Client: Which surface of the target does this binder cover?

Consultant: A mostly helical patch on a PucR C-terminal helix-turn-helix domain-containing protein from Actinomycetes, where leucines and aromatic side chains lie among charged ones. Every structure and every effect on binding here is a computational call, not a measurement.

Client: The target sequence is: MAARRLARRIRIDVADTVDPVSMRPEVLRAFDTAHLHALVVEQGRGWGAWTTFAEEPSATELHRHASAARRAQWLLRSSVPSAMGVGRLYREATGLARTLGEAGDAARLAATRSAGGYFVHVDRLGLGRLLLAWTRTDTFLPAARSMLEPLSGRPGDLLATLTAYLDAESSLTETAAVLGVHRNTVATRMAKVQELLGVELTDPDERLALHLACRSVLFHS

The starting minibinder, our first template, is: MSKKKKERKKKRRKLQKEKKELIDKIYDVINKLNENLGSEELKEEFDSLYEQYLKVSKEWIETP

Predicted starting complex, target first:
């Protein structure tokens, strides 16, 4: 067995009127249909699941896993009144108790957020991550800084470039004019930003959360 | 000059303006929440603005 395994926890809460045991086939079917590879176990008034990774997953692999989890919840929600929270990537040896609490907090928040499809992912850039900060610290700023940390200390002022790009509604030409650089420079920086953050800027939820995070960090810097 | 193409460009610009206004309003509500933690009125306003943003953003994407 690998001496150091990385894991991502998932929590599914079901409505008080639902017997979690009786819903096991629906949970397994949703995971299978969404191609979400996770060990699924009954835990309290709901379900826990986790995916382990033998090696550190790439940002792309993490994005695919998050997309699969979101799809699984969308499928499950159609037949089971439920909410899903996904915790951050942790090493099994050092983070198990925190991973459980984090996914549970995310699921509890997700239960109140129909607009997000009853789904919250702590590590994904999105509205749920900012809202989760309200349940812990009652501020958006620490969550916004955490979302944007991968851009820190890198050449090319990636945070300013991303902010201008979002303000310009993805116009490379307008962004380049605002920053005083060539549009090819903007394109190169934006490719690096998307690689570092593991995001696709076509998702309105991810785009809005990123935009708000950028404004929050630059305003409070 | 195609009348339909001109109408779609006008609609797209209107939606883009609405998106920018909603983002500004959402940011203002977040700033107020950071100063007045626990306000259920501000949380409800945030949820309402977020739903409007998703609706406008979907329509904007569907108007090339």
């Amino acid at each position: 067995m690998a001496a150091r395994r990385l894991a991502r926890r998932i929590r599914i809460d079901v409505a008080d009127t639902v017997d979690p045991v009786s819903m096991r086939p629906e949970v397994l079917r949703a995971f299978d249909t969404a191609h979400l590879h996770a060990l699924v176990v009954e835990q309290g008034r709901g379900w826990g699941a986790w995916t382990t990774f033998a090696e550190e997953p790439s940002a792309t692999e993490l994005h695919r896993h998050a997309s699969a989890a979101r799809r699984a919840q969308w499928l499950l929600r159609s037949s089971v009144p439920s909410a899903m929270g996904v915790g951050r990537l942790y090493r099994e040896a050092t983070g198990l108790a925190r991973t459980l609490g984090e996914a549970g907090d995310a699921a509890r928040l997700a239960a109140t957020r129909s607009a997000g499809g009853y789904f919250v992912h702590v590590d994904r850039l999105g509205l749920g991550r900012l809202l989760l900060a309200w349940t812990r610290t009652d501020t958006f700023l620490p969550a916004a800084r955490s979302m944007l940390e991968p851009l820190s200390g890198r050449p090319g002022d990636l945070l300013a470039t991303l902010t201008a790009y979002l303000d310009a509604e993805s116009s490379l030409t307008e962004t380049a004019a605002v920053l005083g650089v060539h549009r090819n420079t903007v394109a190169t920086r934006m490719a690096k930003v998307q690689e570092l953050l593991g995001v696709e800027l076509t998702d309105p939820d991810e785009r809005l959360a990123l935009h708000l995070a950028c404004r929050s960090v630059l305003f409070h810097s | 000059m195609s009348k339909k193409k001109k109408e779609r460009k006008k609609k797209r610009r209107k939606l883009q303006k609405e998106k920018k206004e909603l983002i500004d309003k959402i940011y203002d509500v977040i700033n107020k929440l950071n100063e007045n933690l626990g306000s259920e009125e501000l949380k409800e306003e945030f949820d309402s603005l977020y739903e409007q943003y998703l609706k406008v953003s979907k329509e904007w994407i569907e108007t090339p």

Consultant: Its two helices meet the target. Residues numbered up to 64 are the binder's, and higher numbers are the target's.

Client: The first design is F46Y+D47S, in the second helix. F46 packs against the target's L127, L131 and W134, and D47 forms a salt bridge with R113. Which way does predicted affinity move?

Consultant: Downward, and the model finds no reliable placement for the binder. Burying a hydroxyl or losing the salt bridge could each be responsible.

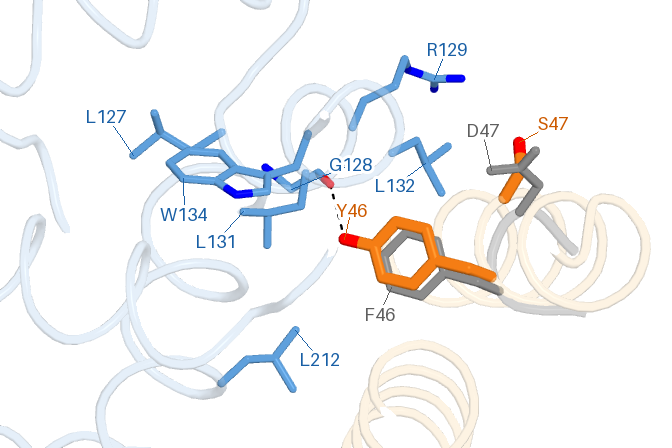
F46Y+D47S near target L127, L131 and W134, with old side chains gray, new ones orange and target residues blue. Here and below, any dashes link polar atoms that lie close in one sampled model; the discussion ignores those that don't recur across predictions.

Client: I26, in the first helix, rests on the target's L208 and L212. Is I26R positive, negative or null for affinity?

Consultant: Strongly negative, by prediction, with no dependable pose. The leucines probably need a nonpolar partner, since they offer nothing to offset a buried charge.

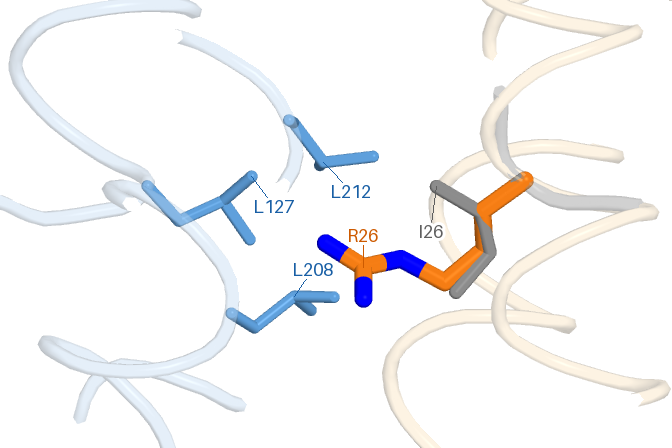
I26R overlaid on the template's pose, near target L127, L208 and L212.

Client: Take D24E+N34L. D24 makes a salt bridge with the target's R215, and N34 hydrogen-bonds to the backbone of F140. Is this a worse binder than the template?

Consultant: Yes, it is predicted to bind worse, and its placement is uncertain. Glutamate keeps the charge while leucine cannot make that hydrogen bond, so N34L is a suspect, though neither substitution is isolated.

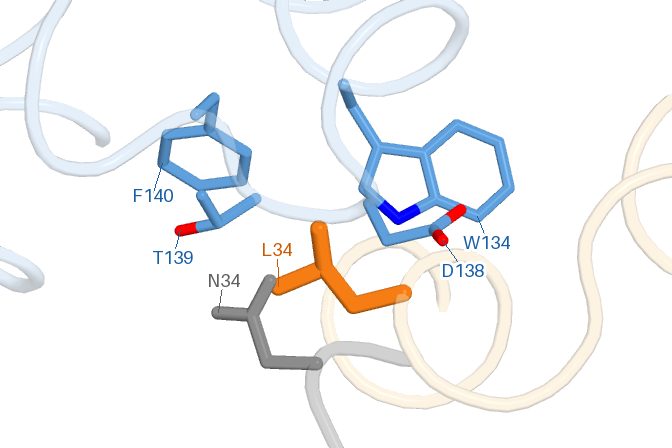
N34L near target W134, D138 and F140.

Client: With I30F+L37P, where does affinity go? I30 contacts the target's F140 and L212, and L37, in the loop between the helices, touches D138.

Consultant: Upward, in the prediction, so this becomes the template. F30 lies against F140, and P37 only grazes D138. Elsewhere K20 gains contact with E169, and N34 loses its hydrogen bond. Aromatic packing or a stiffer loop might explain the gain, but the credit cannot be divided.

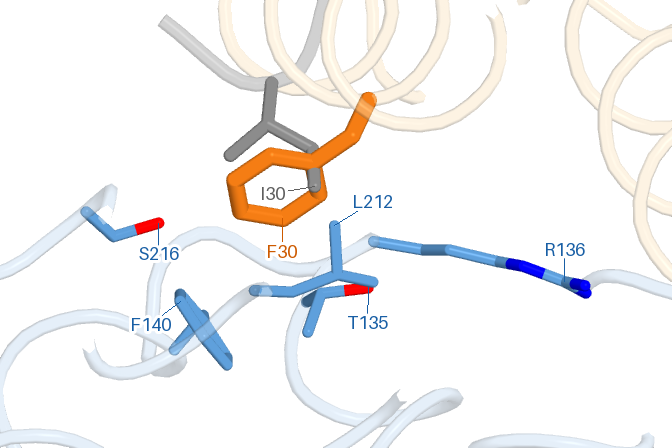
I30F near target T135, F140 and L212.

Client: How would you rate K19H+F30E? K19 forms a salt bridge with the target's E169, and F30 sits on F140.

Consultant: Very negative, most likely, and no convincing pose emerges. Histidine is usually neutral, a poor substitute in a salt bridge, and glutamate brings charge to a nonpolar contact. Either could hurt.

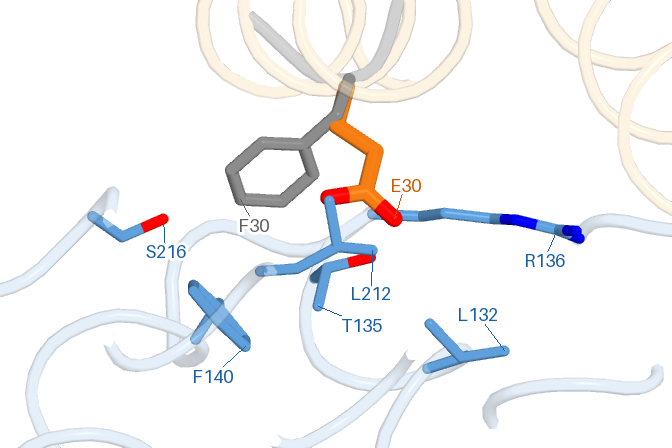
F30E overlaid on the template's pose, near target T135, F140 and L212.

Client: K19Q+F30D replaces those same partners of E169 and F140. Does it bind worse than the template?

Consultant: Yes, far worse by prediction, again without a settled placement. Both designs remove the lysine's charge and put an acid beside F140, so they cannot tell us which matters more.

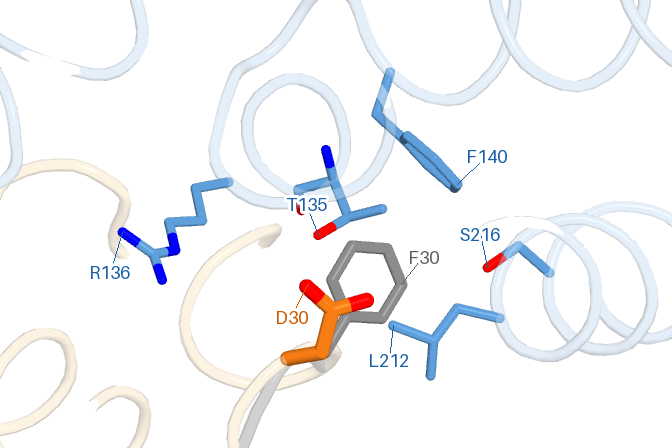
F30D overlaid on the template's pose, near target T135, F140 and L212.

Client: Y50, in the second helix, hydrogen-bonds to the target's D205 and leans on L208. Which direction does Y50M take affinity?

Consultant: Steeply downward, the model says. The binder shifts, with M50 touching L109, L131 and L208 and E51 reaching T112, while the D47 salt bridge to R113 is lost. Methionine is hydrophobic but has no ring or hydroxyl, which probably help hold this helix in position.

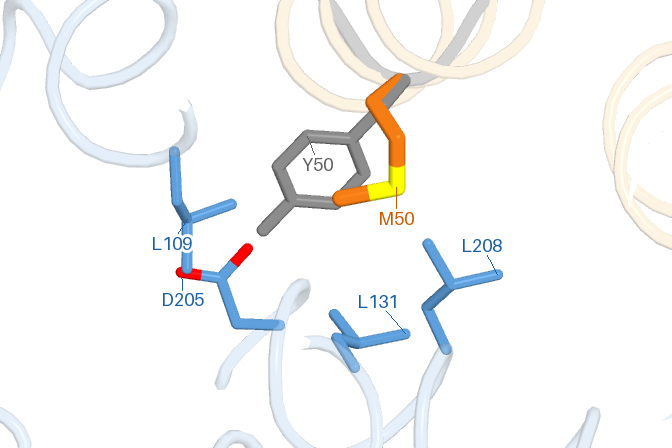
Y50M near target L109, L131, D205 and L208, with the old binder overlaid on the new pose.

Client: Rate Q16E+K20E. Both original residues touch the target's E169, and K20 also forms a salt bridge with E174.

Consultant: Strongly negative, most likely. Neither glutamate keeps a steady contact, and the binder moves. Y27 picks up L208 and H211, but I23 leaves H211, and the salt bridges from K19 to E169 and D24 to R215 disappear. Repulsion from the target's acidic patch is a plausible cause.

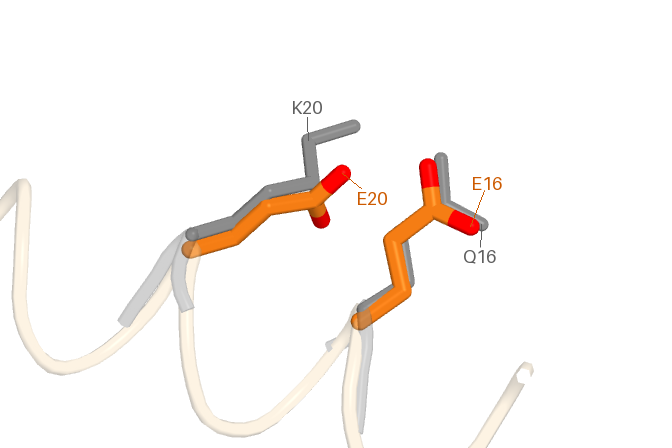
Q16E+K20E with the old binder overlaid on the new pose, and no target residue near enough to draw.

Client: S57, late in the second helix, touches the target's P204. Is the binder worse after S57T?

Consultant: Yes, it is expected to bind worse. T57 still touches P204, so the contacts don't explain the drop. Threonine's branched side chain may sit less comfortably in the helix.

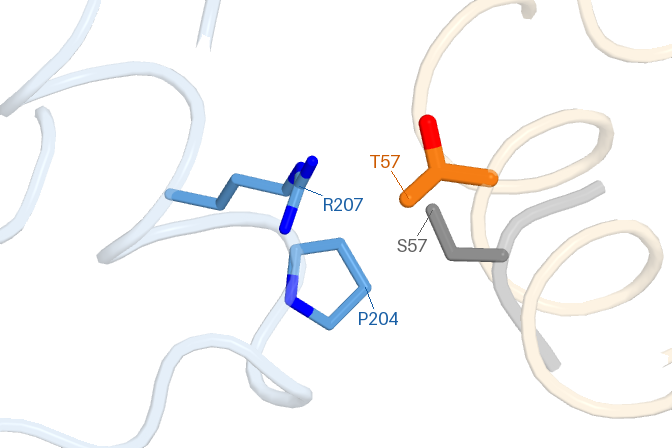
S57T near target P204 and R207.

Client: Consider Q16E+Y27L. Q16 touches the target's E169, while Y27 packs against L212 and R215 and hydrogen-bonds to the R215 backbone. How does affinity move?

Consultant: Sharply downward in the prediction, with no trustworthy pose. Leucine gives up the ring and hydroxyl, and Q16E again sets an acid near E169. The blame could lie with either.

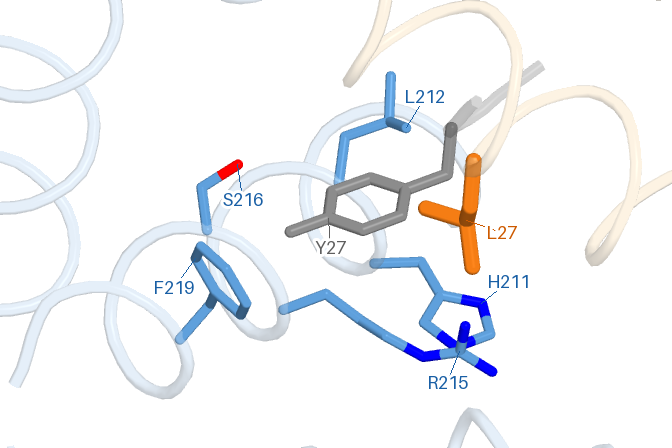
Y27L near target L212, R215, S216 and F219.

Client: And Y27D alone, replacing that same tyrosine on L212 and R215: positive, negative or null?

Consultant: Negative, most likely. D27 still touches both and forms a salt bridge with R215, but the backbone hydrogen bond is gone. The charge pair apparently does not make up for a broad aromatic surface.

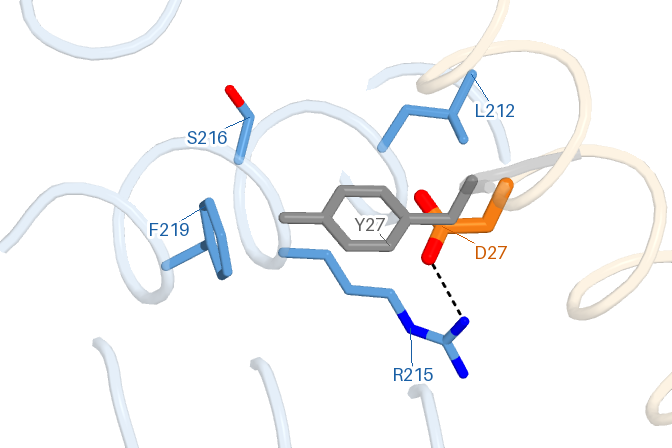
Y27D near target L212, R215, S216 and F219.

Client: L54 and S57 both rest on the target's P204. Does L54F+S57Y bind worse than the template?

Consultant: Yes, much worse, as modelled. Both rings touch P204, and Y57 also reaches R207 and hydrogen-bonds to the backbone of L201 and T202. However, the binder shifts and D47 loses its salt bridge with R113. The added bulk may win local contacts by displacing the helix.

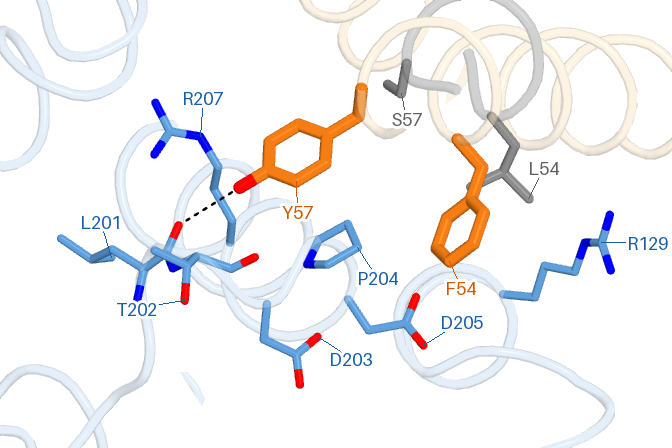
L54F+S57Y near target L201, T202, P204 and R207.

Client: In the template, F46 contacts the target's L212, and Y50 contacts L208 and hydrogen-bonds to D205. Which way does F46D+Y50N send affinity?

Consultant: Far downward, by prediction, and the binder has no clear placement. Swapping both rings for short polar groups probably leaves the leucines poorly covered.

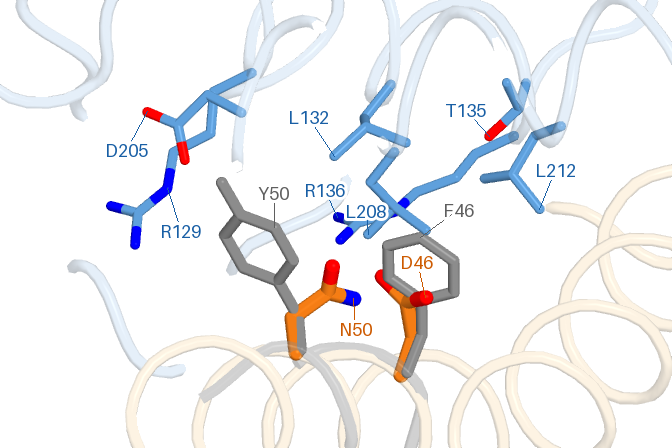
F46D+Y50N overlaid on the template's pose, near target L132, D205, L208 and L212.

Client: What is your rating for E44M+Y53S? E44 has no consistent contact with the target, and Y53 lies on P204 and L208.

Consultant: Very negative, most likely, with the pose unresolved. I suspect Y53S, since serine is too short to fill the ring's space, but E44M cannot be ruled out.

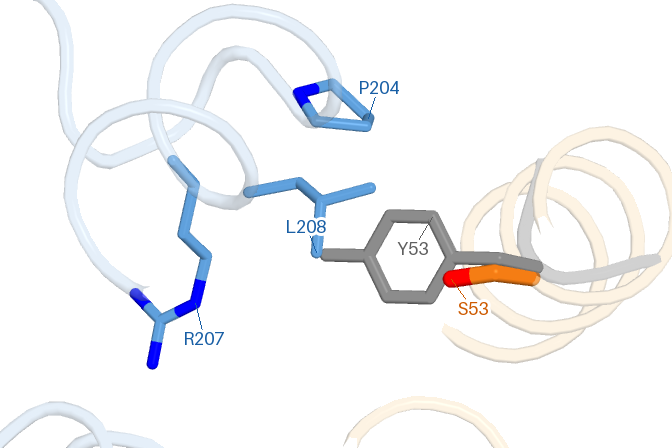
Y53S overlaid on the template's pose, near target P204, R207 and L208.

Client: Y53D alone replaces that ring over P204 and L208. Is it a worse binder?

Consultant: Yes, it is predicted to be far worse, and no reliable pose appears. Here position 53 is isolated, and the result suggests that this nonpolar spot prefers a ring to a small acid, even with the target's R207 nearby.

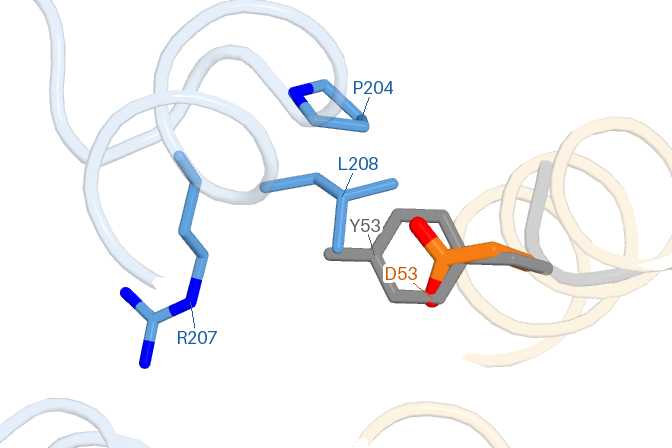
Y53D overlaid on the template's pose, near target P204, R207 and L208.

Client: I23, in the first helix, touches the target's H211. Where does affinity go with I23F?

Consultant: Upward, the model says, and this becomes the template. F23 spans L208, H211, L212 and R215, probably filling space that isoleucine leaves open. The gain comes despite losing the D24 salt bridge to R215, the Y27 hydrogen bond to its backbone, and the Y53 contact with P204.

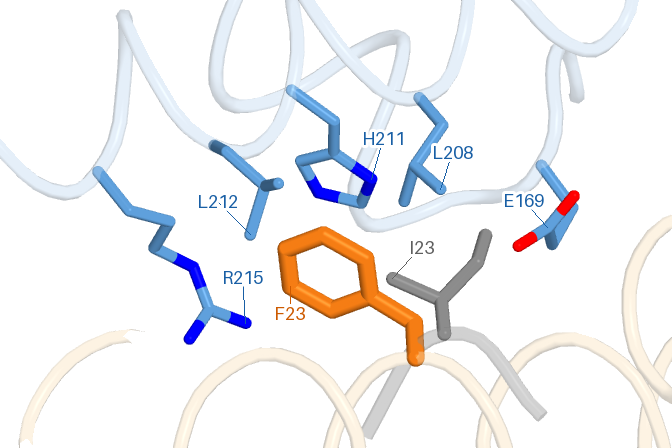
I23F near target L208, H211, L212 and R215.

Client: Rate D24E+Y27W. D24 now hardly reaches the target's R215, while Y27 packs against L212 and R215.

Consultant: Positive, most likely, and both substitutions join the template. E24 restores the salt bridge with R215, and W27 covers R215, S216 and F219, although F30 loses a contact with L130. Greater reach may help at both positions, but neither is isolated. D24E also appears in the weaker design with N34L, so it does not guarantee a gain.

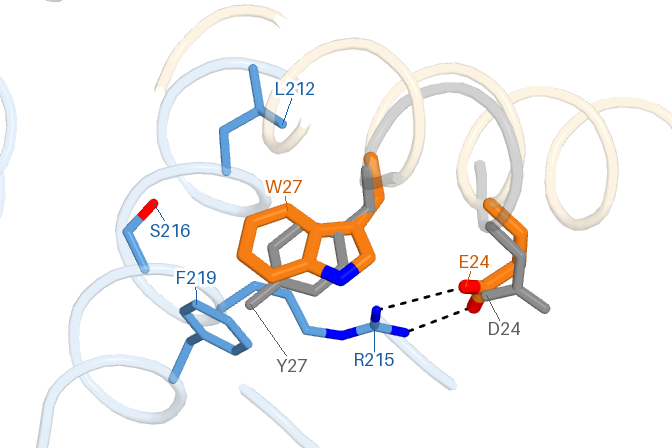
D24E+Y27W near target L212, R215, S216 and F219.

Client: F23 sits against the target's L208, H211, L212 and R215. Is the binder worse after F23W?

Consultant: Yes, it is expected to bind worse. W23 keeps L208, H211 and L212 but not R215. K19 stops packing against E169, and the salt bridges from K20 to E174 and E24 to R215 are lost. Tryptophan seems too large for a space that phenylalanine fits.

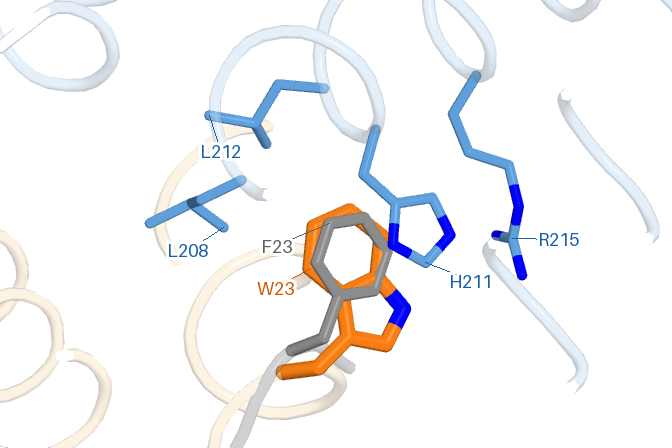
F23W near target L208, H211, L212 and R215.

Client: Which design is best overall?

Consultant: The one with I23F+D24E+Y27W+I30F+L37P. It is predicted to bind far better than the start, and its interface is modelled with confidence.

Its sequence is: MSKKKKERKKKRRKLQKEKKELFEKIWDVFNKLNENPGSEELKEEFDSLYEQYLKVSKEWIETP

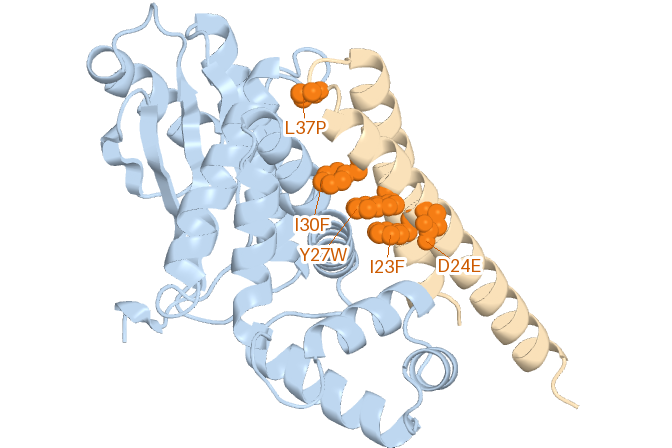
The final complex, with the target pale blue, the binder pale orange and side chains that differ from the start as orange spheres.

Client: So what does this target want from a binder?

Consultant: The predictions favor a nonpolar core over the target's L208 and L212. On the binder's first helix, that means phenylalanine at 23, in preference to isoleucine or tryptophan, and a hydrophobic residue such as isoleucine at 26. The best design also has W27 reaching F219 and F30 against F140, though each arrives with another substitution. On the second helix, the predictions favor tyrosine at 50 for L208 and D205, tyrosine at 53 for L208, and keeping F46, L54 and S57.

Around that core they favor complementary charges: binder K19 and K20 facing the target's E169 and E174, E24 facing R215, and D47 facing R113. They disfavor charged or small polar residues in the core, acids near E169 and E174, and extra bulk at the end of the second helix beside P204.